# Designing a minibinder against a Pseudonocardia WXG100 protein

The target was a WXG100 family type VII secretion target from Pseudonocardia, possibly a single domain of the full protein.

Target sequence: MQPTVQLDPDRLRAHATRAAELAEVLRPQSTPHREAVLACRRSAGGEAVLAELDRLTTTVRRAAEELADLARALRSAAIEFETVDRDLGRDISLTERGLS

The starting binder, 90 residues long: DKKIKKYIITIKKNDVEITITIVVDDDGKLISVSISIKTNPDDDEEESMPSIFSVITIGMKVLEYLARAIEKGKLTEEDVQELYEIGEAA

Computed backbone of the complex, before any changes:
Amino acid sequence: MQPTVQLDPDRLRAHATRAAELAEVLRPQSTPHREAVLACRRSAGGEAVLAELDRLTTTVRRAAEELADLARALRSAAIEFETVDRDLGRDISLTERGLS
Amino acid sequence: DKKIKKYIITIKKNDVEITITIVVDDDGKLISVSISIKTNPDDDEEESMPSIFSVITIGMKVLEYLARAIEKGKLTEEDVQELYEIGEAA
């Protein structure tokens, strides 16, 4: 049969969807729970705990942003592959139009 | 009496490890907390991403529990046991 296509738009979209879903799961965790923040503010030494919570939530926020960027890149690649498919369809259409 | 107690909570999954070091005085009041995150540089990036998120989520749960414990006024030995159990959930 014809040579195997290494990537196709549907697989790229599936990966993009998975990356976007993970980004959405992570995004609420990019902010510490309000009760934990209040507990830290009411406590001697709580500022140190809040600083470490902020470090972790910042890490989650960056990861969510990177996954969202990945999802966008994968969707753009899928569009590029569809453009190749459309060019093949355009070639077929040009053959039909050439008769008209 | 100026003794300190140091507790180390290790959260590990695959090639990702968070170490949370908690230092308290002999009254159980928090002196310091710090987080160290280590990843194995030769692992597959795609395979490491879910592990990183799992470990960080558990680390946040440890810190959130710690916040509630110190709000009570001190970190008890029962609290430390719970922190260890949270860290082992990975």
């Amino acid at each position: 049969m014809q040579p195997t296509v290494q990537l196709d738009p549907d697989r790229l979209r599936a990966h993009a969807t998975r990356a976007a879903e993970l980004a959405e799961v992570l995004r609420p965790q990019s902010t510490p729970h309000r009760e934990a923040v209040l507990a830290c503010r009411r406590s001697a030494g709580g500022e140190a705990v809040l600083a470490e919570l902020d470090r972790l939530t910042t890490t989650v926020r960056r990861a969510a942003e990177e996954l969202a960027d990945l999802a966008r890149a994968l969707r753009s690649a899928a569009i590029e592959f569809e453009t190749v498919d459309r060019d093949l369809g355009r070639d077929i259409s040009l053959t039909e139009r050439g008769l008209s | 009496d100026k003794k300190i107690k140091k507790y180390i909570i290790t959260i590990k999954k695959n090639d990702v490890e968070i170490t949370i070091t908690i230092v308290v005085d002999d009254d159980g009041k928090l002196i310091s907390v710090s987080i160290s995150i280590k990843t194995n540089p030769d692992d597959d990036e795609e395979e490491s991403m879910p592990s990183i998120f799992s470990v960080i989520t558990i680390g946040m749960k440890v810190l959130e529990y710690l916040a509630r414990a110190i709000e009570k006024g001190k970190l008890t030995e029962e609290d430390v046991q719970e922190l260890y159990e949270i860290g082992e959930a990975a």

The site was mostly helical, running roughly from target L26 to A63 and including loop residues such as Q29, H33 and S43. The binder met it with its first helix and third strand. All structures and binding effects here were predicted, not measured.

## Step 1: E64D and A67L

E to D at position 64 and A to L at position 67, both in the binder's first helix, made predicted binding much weaker. E64 had rested against target H33 and A36, and binder A67 against A36. The variant had no reliable placement. Leucine may have crowded a close helix contact, or aspartate may have been too short.

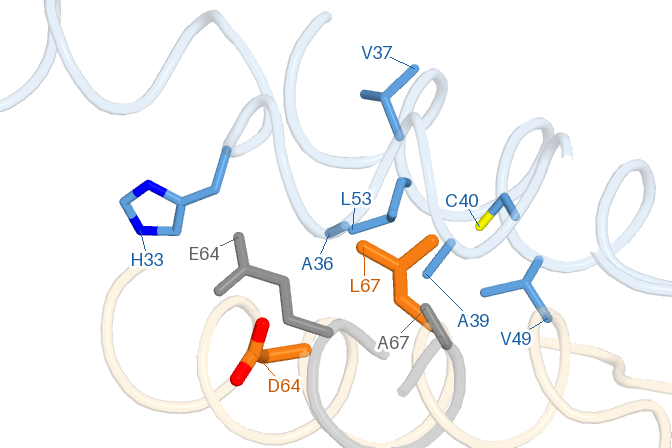
A67L and E64D laid onto the earlier pose near target H33 and A36, with old side chains gray, new ones orange and target residues blue. Each close-up shows one of several predicted models, with close polar atoms joined by dashes; the description keeps to bonds found in a majority of the models.

## Step 2: I56V and E64R

The binder was far less likely to bind, by the model, with I to V at position 56 and E to R at position 64. Its I56 had lain against target L56 and T59. Valine trims that nonpolar side chain, while arginine reverses the charge beside target H33. No dependable pose emerged to show which mattered.

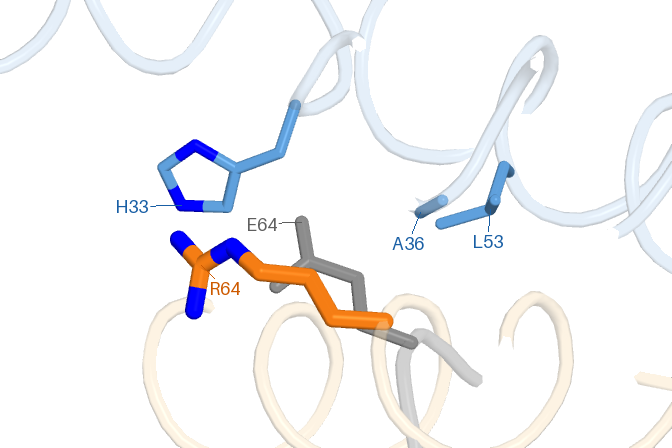
E64R laid onto the earlier pose, with target H33, A36 and L53.

## Step 3: F53H

F to H at binder position 53 was predicted to destabilize the complex. The phenylalanine, in the first helix, had sat against target L26 and A63, and the model could not place the variant with confidence. Histidine keeps a ring but is more polar, which probably suited these nonpolar partners poorly.

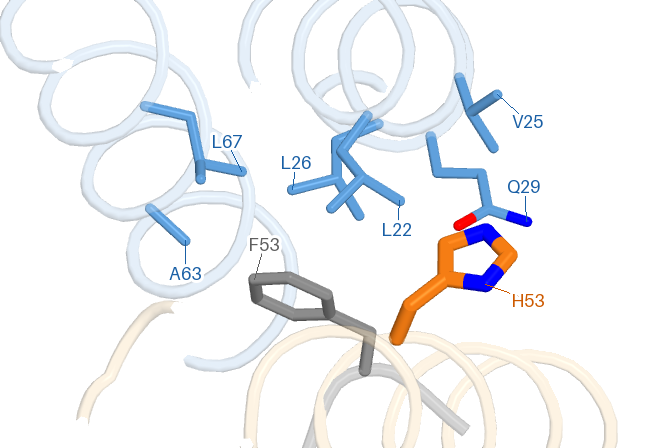
F53H among target L22, V25, L26, Q29, A63 and L67.

## Step 4: L30P and A67Y

Combining L to P at position 30 with A to Y at position 67 proved far inferior by the score. Binder L30, in a loop, had only grazed target G45 and V49. The new pose was uncertain. Tyrosine may have been too bulky opposite target A36, although proline could also have distorted the loop.

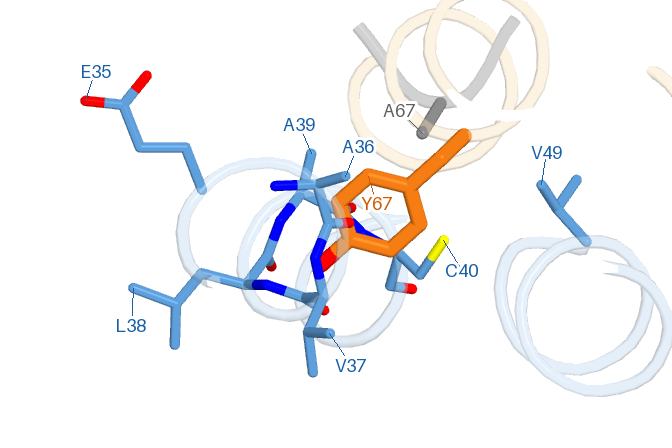
A67Y laid onto the earlier pose, near target A36, A39 and C40.

## Step 5: T57I

With T to I at position 57, predicted binding became much stronger. This first-helix threonine had both touched and hydrogen-bonded to target Q29. Isoleucine gave up the bond but kept the packing, suggesting that nonpolar surface was worth more here than a hydroxyl, which water can satisfy equally well. The variant became the running best.

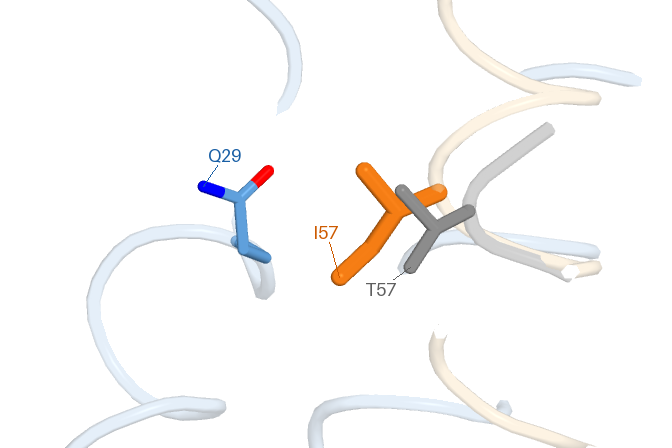
T57I beside target Q29.

## Step 6: L30Y and S36T

L to Y at position 30, together with S to T at position 36, weakened predicted binding. The binder's tyrosine reached target V49 as well as G45, while strand position 36 made no lasting target contact either way. Elsewhere, binder V33 lost target A48, and binder E71 lost its backbone hydrogen bond to target S43. The larger ring may have nudged its neighbors out of place.

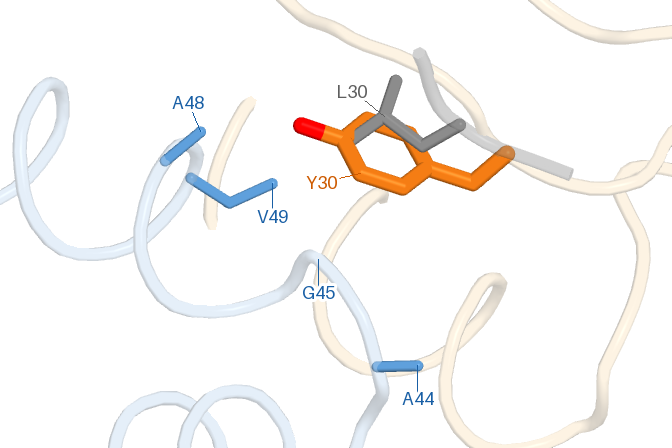
L30Y near target A44, G45, A48 and V49.

## Step 7: E71G

E to G at position 71 left predicted binding essentially unchanged, and the running best stood. The binder's first helix lost its packing on target A39 and a salt bridge to R42 at this position, but the backbone hydrogen bond to S43 survived. The charge pair apparently contributed little, as is common for salt bridges exposed to water.

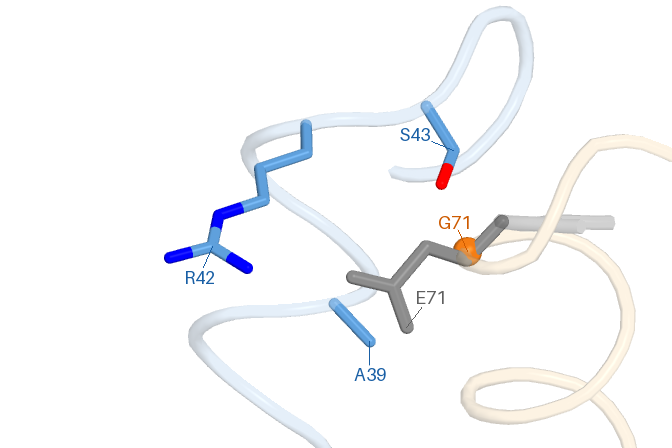
E71G with target A39, R42 and S43.

## Step 8: F53L and E71A

F to L at position 53 plus E to A at position 71 was about level by the score and was not kept. Leucine retained target L26 and A63, so an aromatic ring seemed unnecessary. Alanine touched target A39 and R42 and preserved the backbone bond to S43, while binder I56 gained contact with target T59.

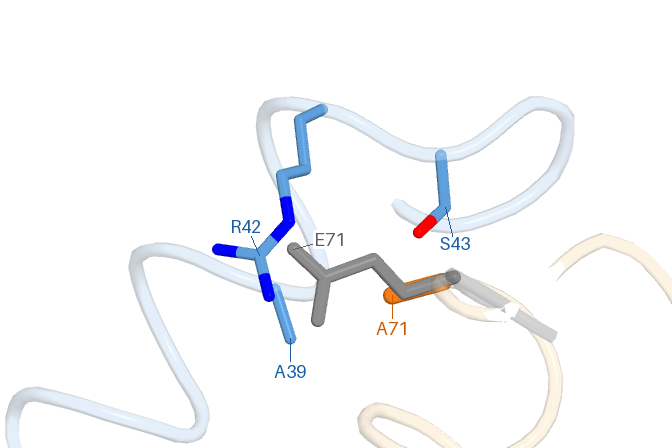
E71A with target A39, R42 and S43.

## Step 9: M49L

The model saw no real difference with M to L at position 49, so methionine stayed. In the running best, this first-helix residue only brushed target L22, and leucine brushed L22 and L67. Swapping nonpolar side chains at so marginal a contact probably changed little.

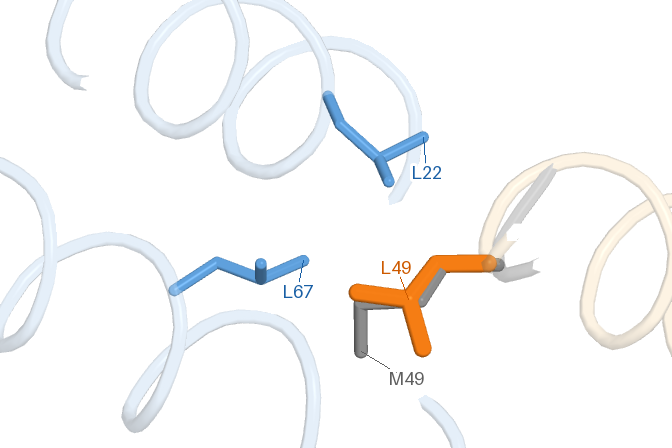
M49L near target L22 and L67.

## Step 10: V33R

V to R at position 33 was predicted to destabilize the complex severely. The valine, on the binder's third strand, had nestled against target A48 and V49, and the variant found no convincing pose. A long, charged side chain was probably hard to accommodate on that small nonpolar patch.

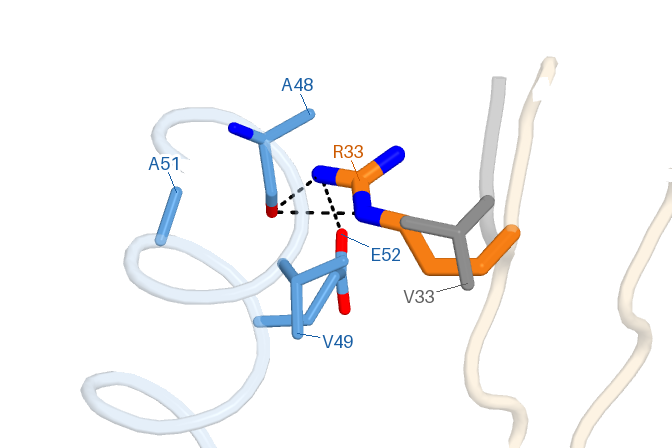
V33R by target A48, V49, A51 and E52.

## Step 11: F53R and R68K

Predicted binding fell sharply with F to R at position 53 and R to K at position 68. Binder R53 touched target V25 and L26 but no longer A63. Binder K68 lacked the arginine's salt bridge to target E35 and only skimmed A39, while binder I56 shifted from target L56 to V60. Charge on a nonpolar patch was a plausible cause, though the lost salt bridge may have contributed.

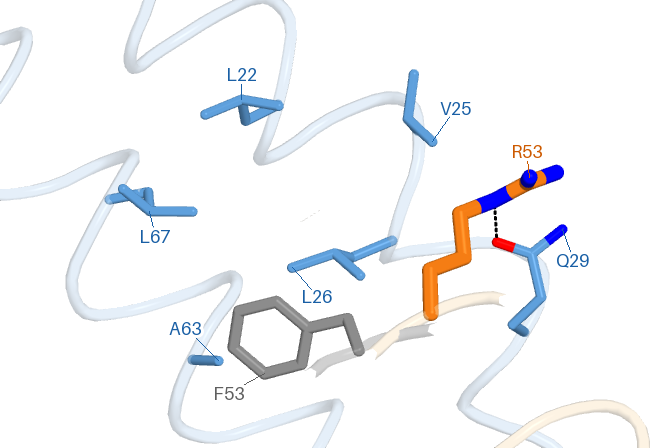
F53R among target L22, V25, L26, Q29, A63 and L67.

## Step 12: L63V

L to V at position 63 made the design far less likely to bind, by the model. From the binder's first helix, leucine had spanned target V49, E52 and L53, whereas valine reached only L53. Binder E71 also lost its backbone bond to target S43. Valine is shorter and less comfortable in helices, so it probably underfilled a central part of the interface.

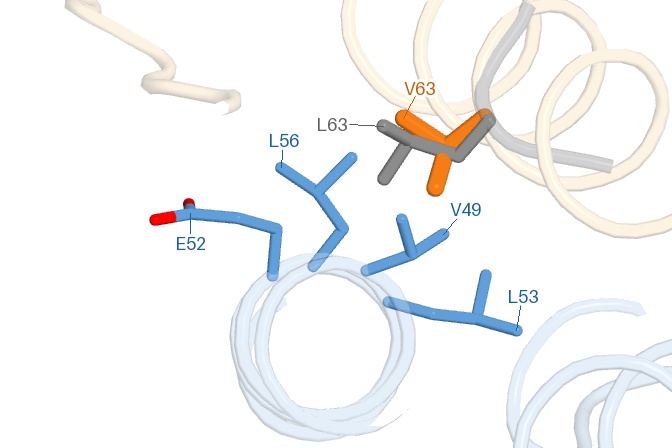
L63V facing target V49, E52, L53 and L56.

## Step 13: I35L and F53R

I to L at position 35, paired with F to R at position 53, was far inferior by the score. Binder I35, on the third strand, had lain against target E52 and L56, with a backbone hydrogen bond to R55. No trustworthy pose remained. The arginine had also featured in the large drop at step 11, so leucine's own effect was unclear.

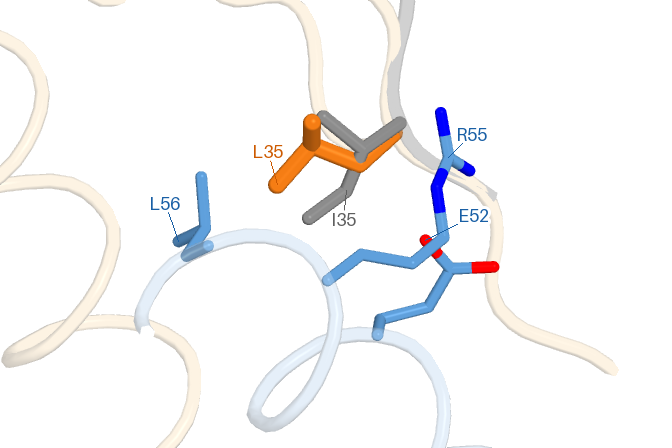
I35L near target E52, R55 and L56.

## Step 14: F53Y and E64D

Much weaker predicted binding followed F to Y at position 53 and E to D at position 64. Like arginine earlier, tyrosine touched target V25 and L26 but lost A63, and binder I56 picked up target V60. Aspartate stayed against target A36 and traded packing on H33 for a hydrogen bond. Either an unwelcome hydroxyl or the shortened acid could have been responsible.

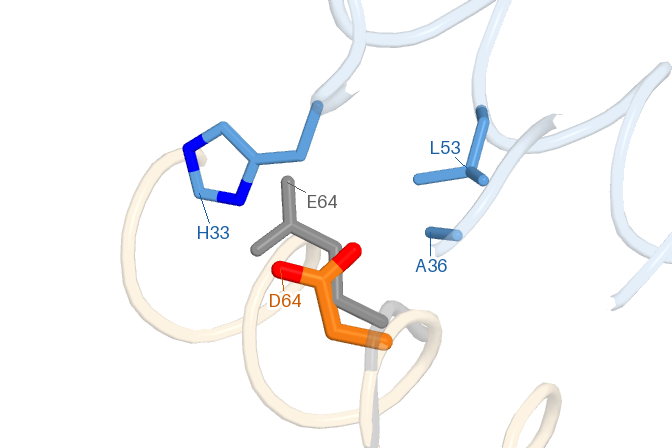
E64D with target H33, A36 and L53.

## Step 15: L30F and I70T

L to F at position 30 and I to T at position 70 were predicted to destabilize the complex greatly. Binder L30 had touched target G45, and binder I70 had leaned on S43 in the same target loop. The variant's placement was unreliable, so added bulk at 30 and lost nonpolar surface at 70 both remained possible explanations.

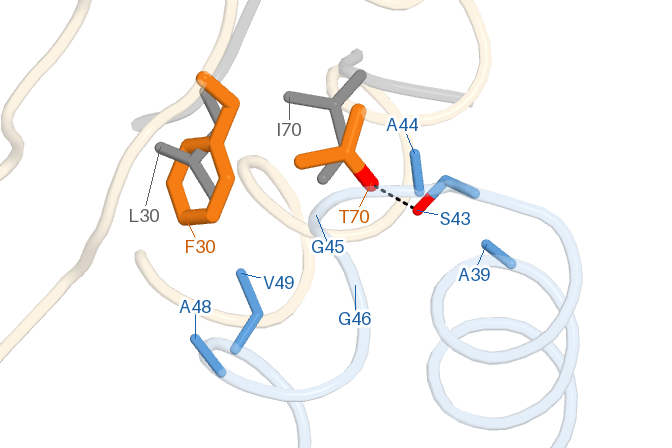
I70T and L30F around target S43, A44, G45 and V49.

## Step 16: I35T and Y84H

Predicted binding grew stronger with I to T at position 35 and Y to H at position 84. Threonine gave up packing on target E52 and L56, but kept the backbone hydrogen bond to R55 and formed backbone and side-chain bonds to E52. It is branched like isoleucine, which suits a strand, and its hydroxyl plausibly suited these charged neighbors. Position 84, in the binder's second helix, had no steady target contact, though an indirect effect was possible. Both substitutions entered the running best.

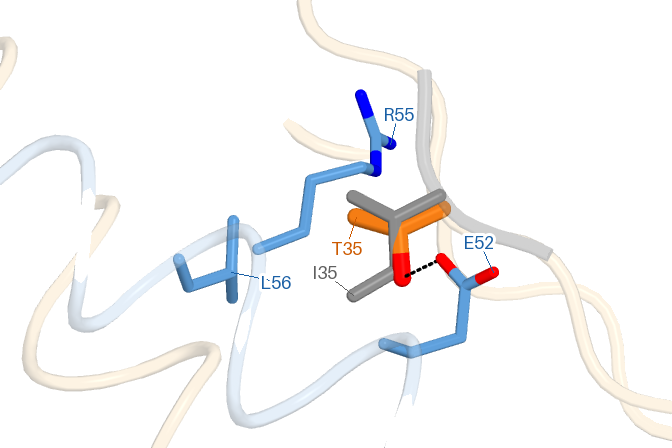
I35T with target E52, R55 and L56.

## Step 17: V16A and M60I

V to A at position 16 and M to I at position 60 were predicted to stabilize the complex. Position 16, on the binder's second strand, made no persistent target contact, and isoleucine touched the same target L53, L56 and T57 as methionine had. Binder I18 gained contact with target L56, and binder A67 with target A36. The interface may have settled more snugly, but neither substitution could be credited alone. Both were kept.

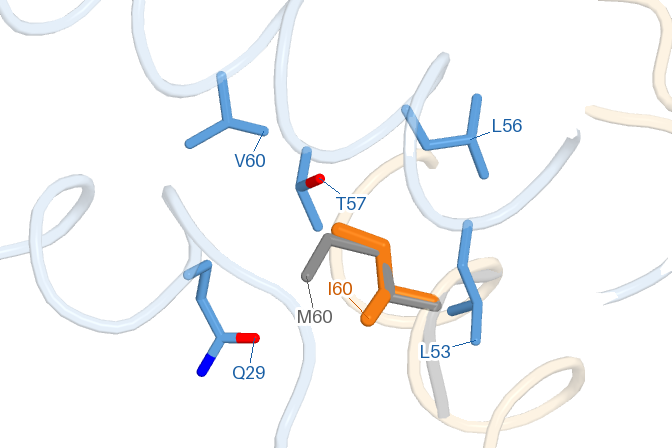
M60I among target Q29, L53, L56, T57 and V60.

## What this target wants from a binder

The best design overall came from step 17 and carried V16A, I35T, T57I, M60I and Y84H. It was far superior to the start by the score, with a confidently predicted interface.

Final sequence: DKKIKKYIITIKKNDAEITITIVVDDDGKLISVSTSIKTNPDDDEEESMPSIFSVIIIGIKVLEYLARAIEKGKLTEEDVQELHEIGEAA

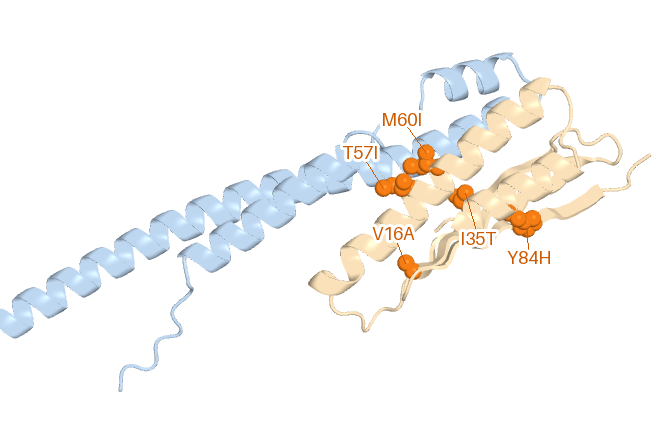
The whole final complex, target pale blue and binder pale orange, with side chains that differ from the start as orange spheres.

The predictions favored a largely nonpolar face on the binder's first helix. That meant phenylalanine or leucine at 53 against target L26 and A63, isoleucine at 57 against Q29, isoleucine at 60 against L53, L56 and T57, and a full-length leucine at 63 beside E52 and L53. On the third strand, they favored valine at 33 against target A48 and V49. Threonine at 35, hydrogen-bonded to target E52 and R55, was favored as part of a pair. The binder's salt bridge from position 71 appeared dispensable, and position 49 tolerated leucine.

The predictions argued against polar or charged side chains at binder position 53, arginine at 33 and shortening at 63. Keeping binder L30, E64, A67 and I70 also looked safest, with less certainty: every variant that replaced one of them lowered predicted binding, but each carried another substitution too.